The target is an acyl-CoA thioesterase from a Chloroflexota bacterium: MPKRDFRFKHRLRVRWGECDAQGIVFNAQYMNYIEVAQAEYFRNLGMRHYSEEIRRRFDLATVKATLEYMAPTRVDDLLDIYTRVSRLGNSSITFVTEMYLSGQDAPCNKGEVIYANFDVATGVPRRIPDDIREMIKGFEGDLD

The starting design is a 75-residue minibinder: SLAEVLQRVLRPRRFRGKVIILPFPGESEEAIDPALRRRMREAAEAEPGVEEPPVVVLAELRGRLVVILVIPRRS

The two are predicted to dock like this:
């Protein structure tokens, strides 16, 4: 998806601790960037999704993750991380992420992560609460 | 964490390609039946530019097993 389809962006600078000895970002680090951007997405909506109040009724577990590695990034690079919700099901939520080096039109990494709202102790899926659904739909506009 | 699992799996620098992480309902790698392995290979080979067999890795994430499909792409 082109970055003009996103309404939310988080910008970060790559730090030494995220890179190998040659200054290239570890492949695994991109999943951390995705998770940071998702946390910032929720914060932008006014939600602290990691709080106990929220987690008691909205606690996400990964169902599927797909990452596409298209170009490397290096220490001190400035990354623009675009994040949107592409789908809301009854108990599931799909995030799409595209990462760009600042000033470039081609992404260096893409992610799609499907979560389900689970009671972690039982593994039983449960409906995404209506207030959270409306918050996301209000931001994204046209999700079903 | 998923990042920790990926660190063990994606060791080559400058990896290009796709990685797919799926839940695995079995208790061990031996529970991956031939039909499931075939479906995973077929899904990976449907990706554009795939010229090598996908690498299938079993790993643990938060007390559950996951299957990691690594699909290298030639640039």

The site combines an exposed strand with a neighboring helix and loop. Binder residues G17, V19 and I21 form backbone hydrogen bonds with the target strand at Y69, L67 and A65. The binder's first helix lies against target A28 and M31, and the loop after it reaches target D20, Q22, I24 and N27.

All structures and outcomes here are computational predictions, not measurements. Each step makes one or more substitutions in the incumbent, the best design so far.

## Step 1: G17R

Predicted binding after G17R is weaker. Binder G17 sits just before the first strand, bonding to the backbone of target Y69, and with arginine there the binder cannot be placed reliably. Glycine may allow a bend or close approach that a larger residue hinders.

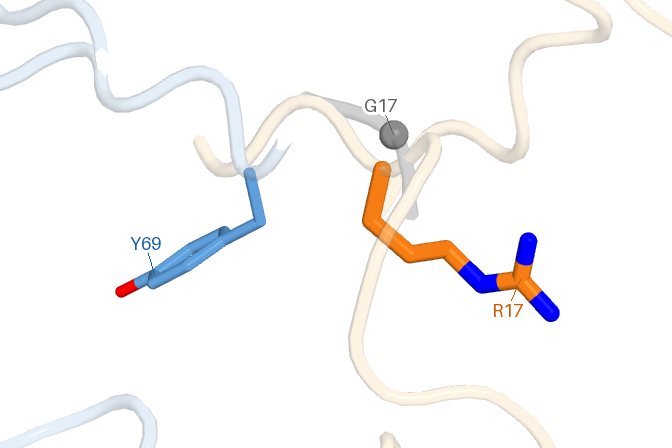
G17R beside target Y69, with the old side chain in gray, the new one in orange and the target in blue. Here and below, any dashes link polar atoms that lie close in one sampled model; the discussion ignores those that don't recur across predictions.

## Step 2: E27A

Taken alone, E27A is predicted to make the binder grip more tightly than the incumbent, and it is carried forward. Neither residue at this loop position holds a contact with the target. Elsewhere, binder L2 and P23 now meet target T62, and binder E47 forms a salt bridge with target K64. The benefit looks indirect, perhaps from a change in how the loop settles.

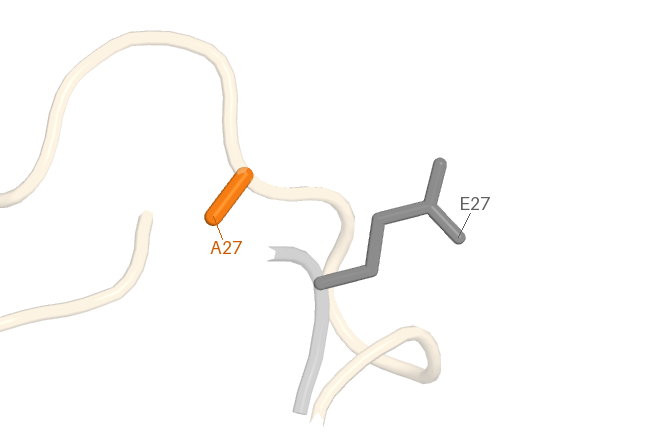
E27A, with no target residue near enough to draw.

## Step 3: I21K, L22K and E47D

With I21K, L22K and E47D, modelled recognition of the target is far poorer. In the incumbent, strand residue I21 rests on target A65, while L22 and E47 engage target K64. The variant has no dependable pose. Lysines near K64 could be repelled and a shorter acid might not reach it, but these effects cannot be separated.

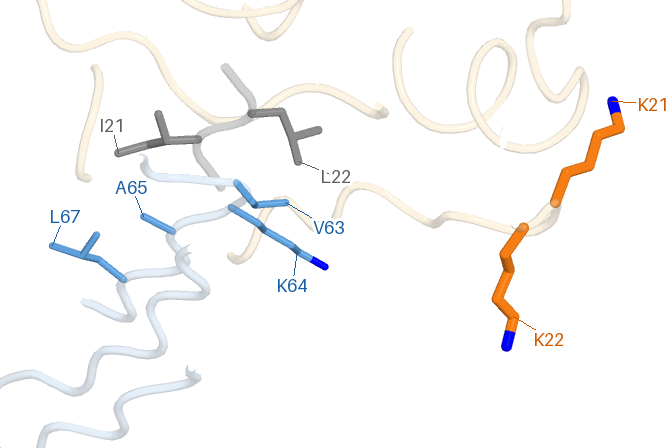
I21K and L22K laid onto the earlier design's pose, with target V63, K64, A65 and L67.

## Step 4: K18Y

In short, the prediction for K18Y is much worse. Binder K18, on the first strand, lies against target T66, and tyrosine leaves the binding mode uncertain. A rigid ring may fit poorly where a flexible chain lay, and it removes a positive charge near target E68.

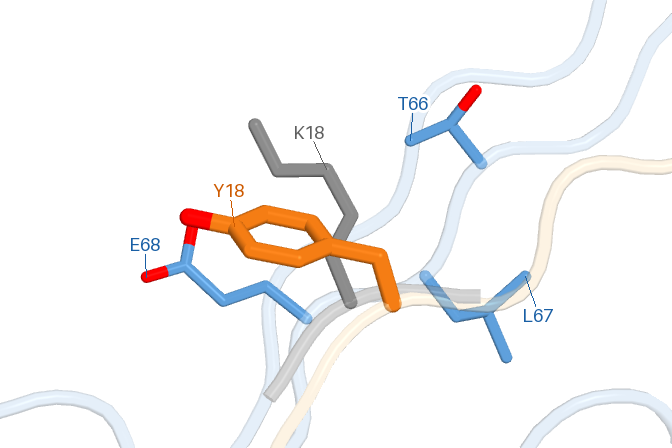
K18Y with target T66, L67 and E68.

## Step 5: L22R

Given L22R, the variant is expected to fall short of the incumbent in binding. Both side chains at this strand position touch target K64, but arginine brings its positive charge close to the lysine's. Repulsion is a plausible cost in this arrangement.

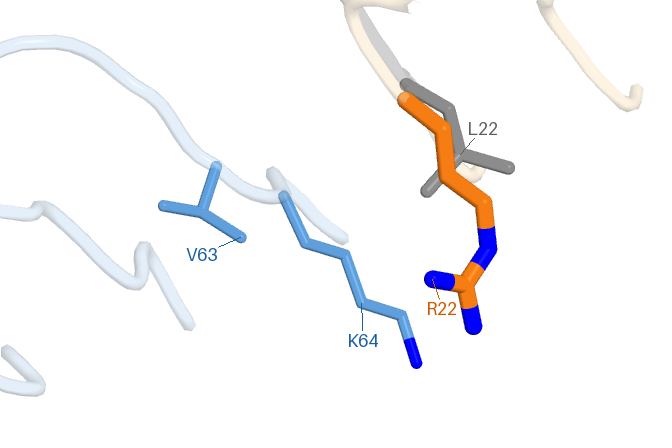
L22R with target V63 and K64.

## Step 6: R14H, R16Y and G17I

R14H, R16Y and G17I modify the binder together, and its predicted affinity falls sharply. In the incumbent's loop, R14 touches target I24, R16 grazes target Y69 and M70, and G17 bonds to Y69. No convincing complex emerges afterward. Losing the glycine could contribute, as in step 1, though the other substitutions may share the blame.

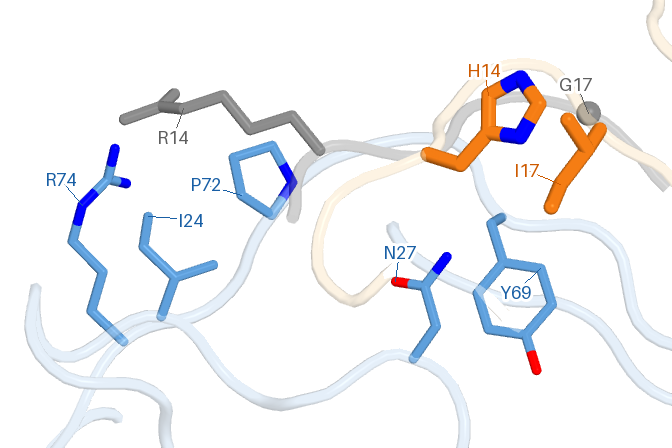
G17I and R14H with target I24, N27, Y69, P72 and R74.

## Step 7: L10Q

Computed binding after L10Q is far weaker. Binder L10, just past the first helix, nestles against target N27 and Y69, whereas the glutamine variant finds no clear placement. A polar amide is probably a poor replacement for a hydrocarbon beside that aromatic ring.

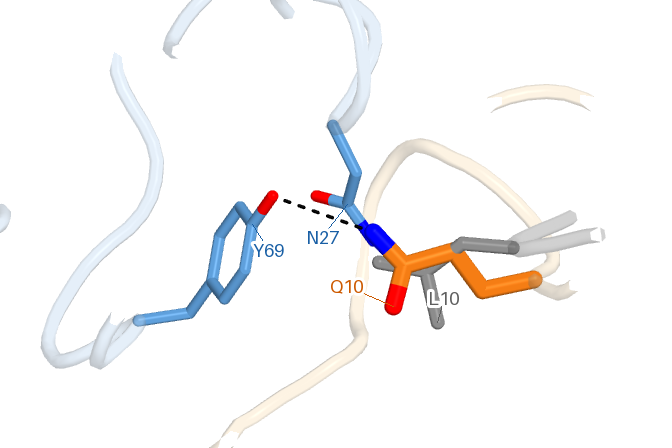
L10Q with target N27 and Y69.

## Step 8: L2F, I20L and P48R

Taken together, L2F, I20L and P48R are predicted to loosen binding greatly. The incumbent's helix residue L2 contacts target M31 and T62, its strand residue I20 leans on target K64, and its loop residue P48 skims that lysine. The variant's pose is unreliable, so contacts cannot tell us whether a bulky ring, altered branching or a new charge is responsible.

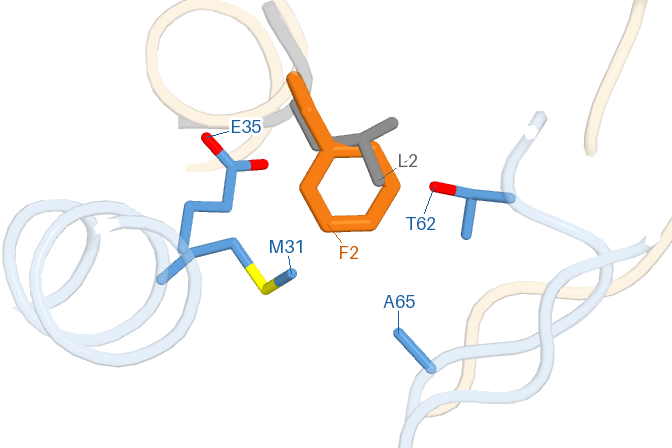
L2F with target M31, E35, T62 and A65.

## Step 9: L10F

In the L10F variant, predicted recognition is essentially intact, and the incumbent stays. Phenylalanine keeps the contact with target N27 but gives up Y69, and binder L6 loses target M31. Set beside L10Q, this suggests that hydrophobic character matters more here than exact shape.

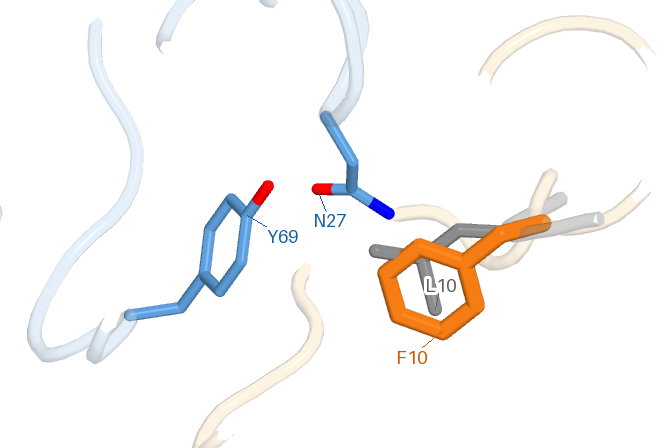
L10F with target N27 and Y69.

## Step 10: R14D

In a word, the forecast for R14D is neutral, and it is not kept. Binder R14 lies on target I24 but also near the like charge of target R74. Aspartate makes no lasting target contact, while binder K18 picks up target E68. Lost packing and relieved repulsion may roughly cancel.

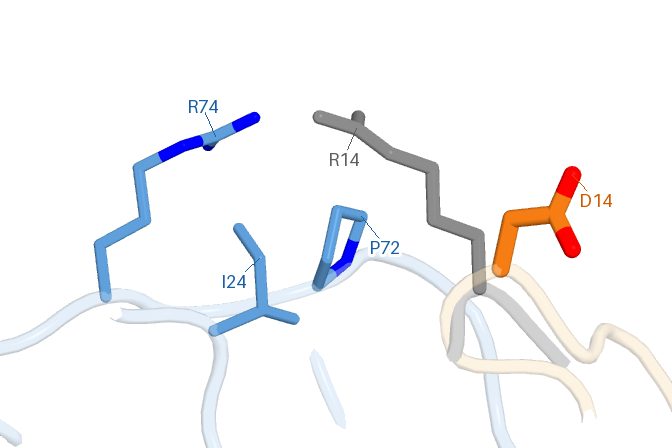
R14D with target I24, P72 and R74.

## Step 11: A3I

Given A3I, the variant is expected to bind less well than the incumbent. On the binder's first helix, A3 only brushes target A28, M31 and N32. Isoleucine presses against M31 and N32, but the salt bridge from binder E47 to target K64 disappears. The extra bulk may shift the binder enough to cost a contact elsewhere.

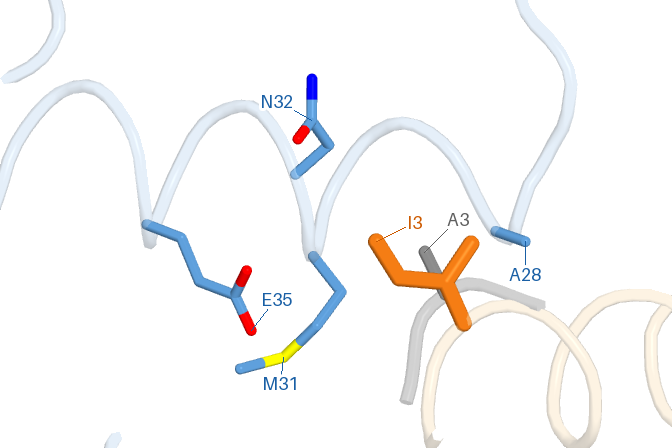
A3I with target A28, M31, N32 and E35.

## Step 12: R11Y, G17H and E47W

With R11Y, G17H and E47W in the binder's loops, computed affinity drops steeply. Binder R11 has no stable partner to lose, but G17 bonds to target Y69 and E47 pairs with target K64. The variant cannot be positioned with confidence. Replacing the glycine and removing the acid are both plausible causes, though neither is isolated here.

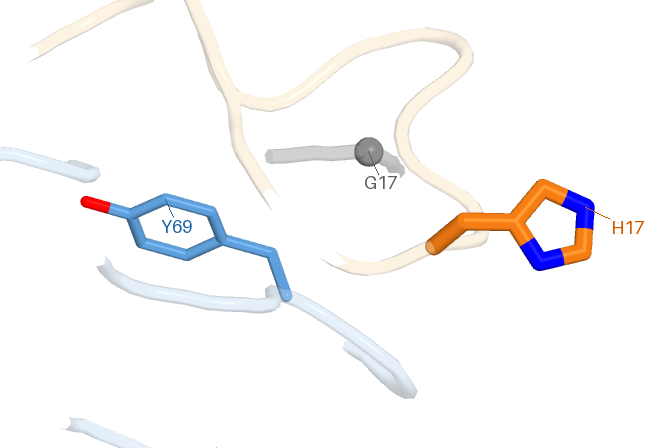
G17H with target Y69.

## Step 13: A3V, R13Y and K18Y

Predicted binding after A3V, R13Y and K18Y is much weaker, and no trustworthy pose remains. Binder R13 makes a salt bridge with target D20 and a hydrogen bond to Q22, and tyrosine cannot supply that charge. Valine adds bulk facing the target helix. Yet K18Y, beside target T66, is very damaging alone, so this step cannot establish what R13 is worth.

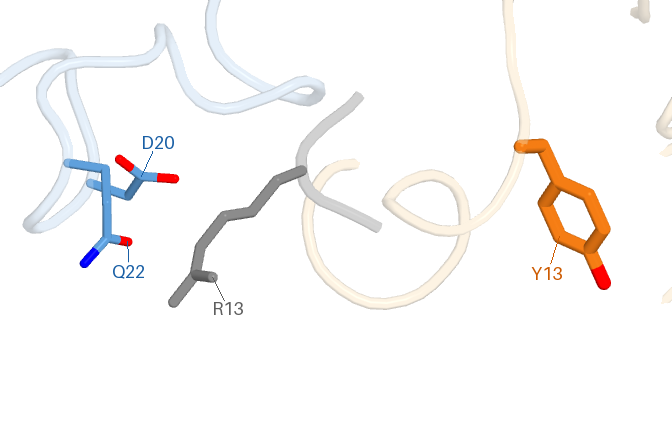
R13Y laid onto the earlier design's pose, with target D20 and Q22.

## Step 14: I21A

On its own, I21A is modelled as binding far less tightly than the incumbent. Binder I21 both packs against target A65 and bonds to its backbone. Alanine could in principle make the same hydrogen bond, yet the complex becomes uncertain. The branched side chain probably supports the pairing through packing and its preference for a strand conformation.

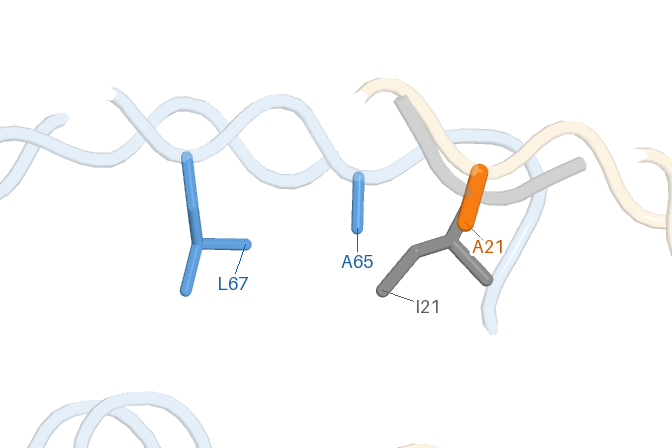
I21A with target A65 and L67.

## Step 15: Q7Y, R14D and A59P

With Q7Y, R14D and A59P, predicted recognition is poorer. On the binder helix, Y7 touches target F26 and A28 just as glutamine does. Binder D14 lets go of target I24, binder K18 gains target E68, and the E47 bridge to target K64 breaks. R14D is neutral alone, and binder position 59 makes no consistent target contact, but proline might distort the second strand there. The cause remains unresolved.

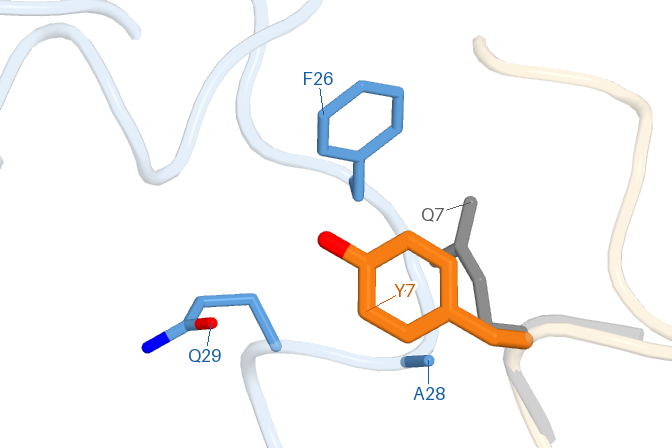
Q7Y with target F26, A28 and Q29.

## Step 16: Q7Y, L22R and G26V

Summed up, the prediction for Q7Y, L22R and G26V is far better, and all are kept. Binder Y7 holds target F26 and A28 and now also packs against and hydrogen-bonds to Q29. Binder R22 touches target K64 without the close approach of charges seen in step 5. Loop position 26 of the binder has no regular target contact as glycine or valine.

Nearby, binder A3 gains target N32, L10 trades target Y69 for A28, and R14 leaves target I24. A backbone hydrogen bond to target N27 passes from binder P12 to R11. No single substitution can take the credit: L22R loses alone, Q7Y loses in other company, and G26V is never tried separately.

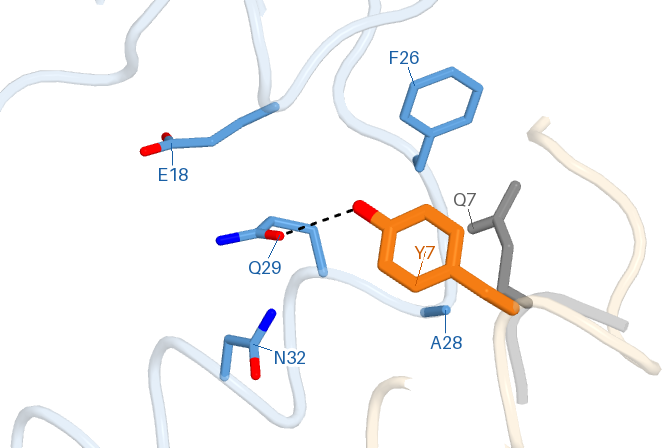
Q7Y with target E18, F26, A28, Q29 and N32.

## The resulting design

The best design carries Q7Y, L22R, G26V and E27A. It has a confidently modelled interface and is predicted to bind far better than the start.

Its sequence is: SLAEVLYRVLRPRRFRGKVIIRPFPVASEEAIDPALRRRMREAAEAEPGVEEPPVVVLAELRGRLVVILVIPRRS

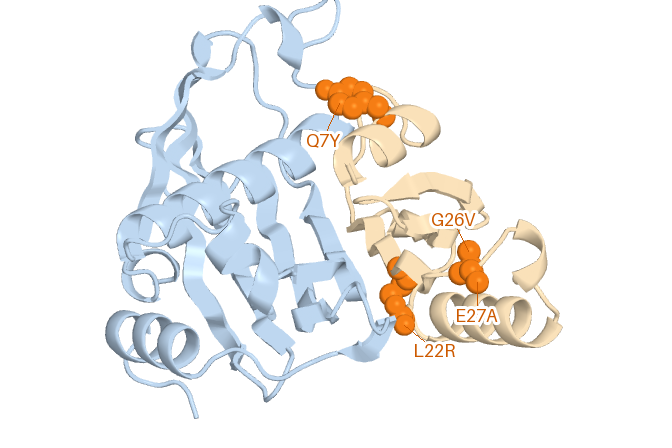
The whole final complex, with the target in pale blue, the binder in pale orange and side chains that differ from the start as orange spheres.

## What this target wants

The predictions favor a binder strand paired with target A65, L67 and Y69. On the binder, that means glycine at 17, a flexible lysine at 18, valine retained at 19 and a branched hydrophobic residue at 21. Against the target's helix and loop, they favor a small residue at binder position 3 and a hydrophobic one at 10, with L2 and L6 covering target M31. Tyrosine at 7 and arginine at 22 are favored only as part of the combination with V26.

The best models also keep salt bridges from binder R13 to target D20 and from binder E47 to target K64, though neither is tested alone. Binder position 14 tolerates charge reversal, and alanine is preferred to glutamate at 27 despite making no direct contact.

The predictions argue against replacing the binder's G17, shrinking I21, putting tyrosine at 18, making position 10 polar or adding bulk at 3.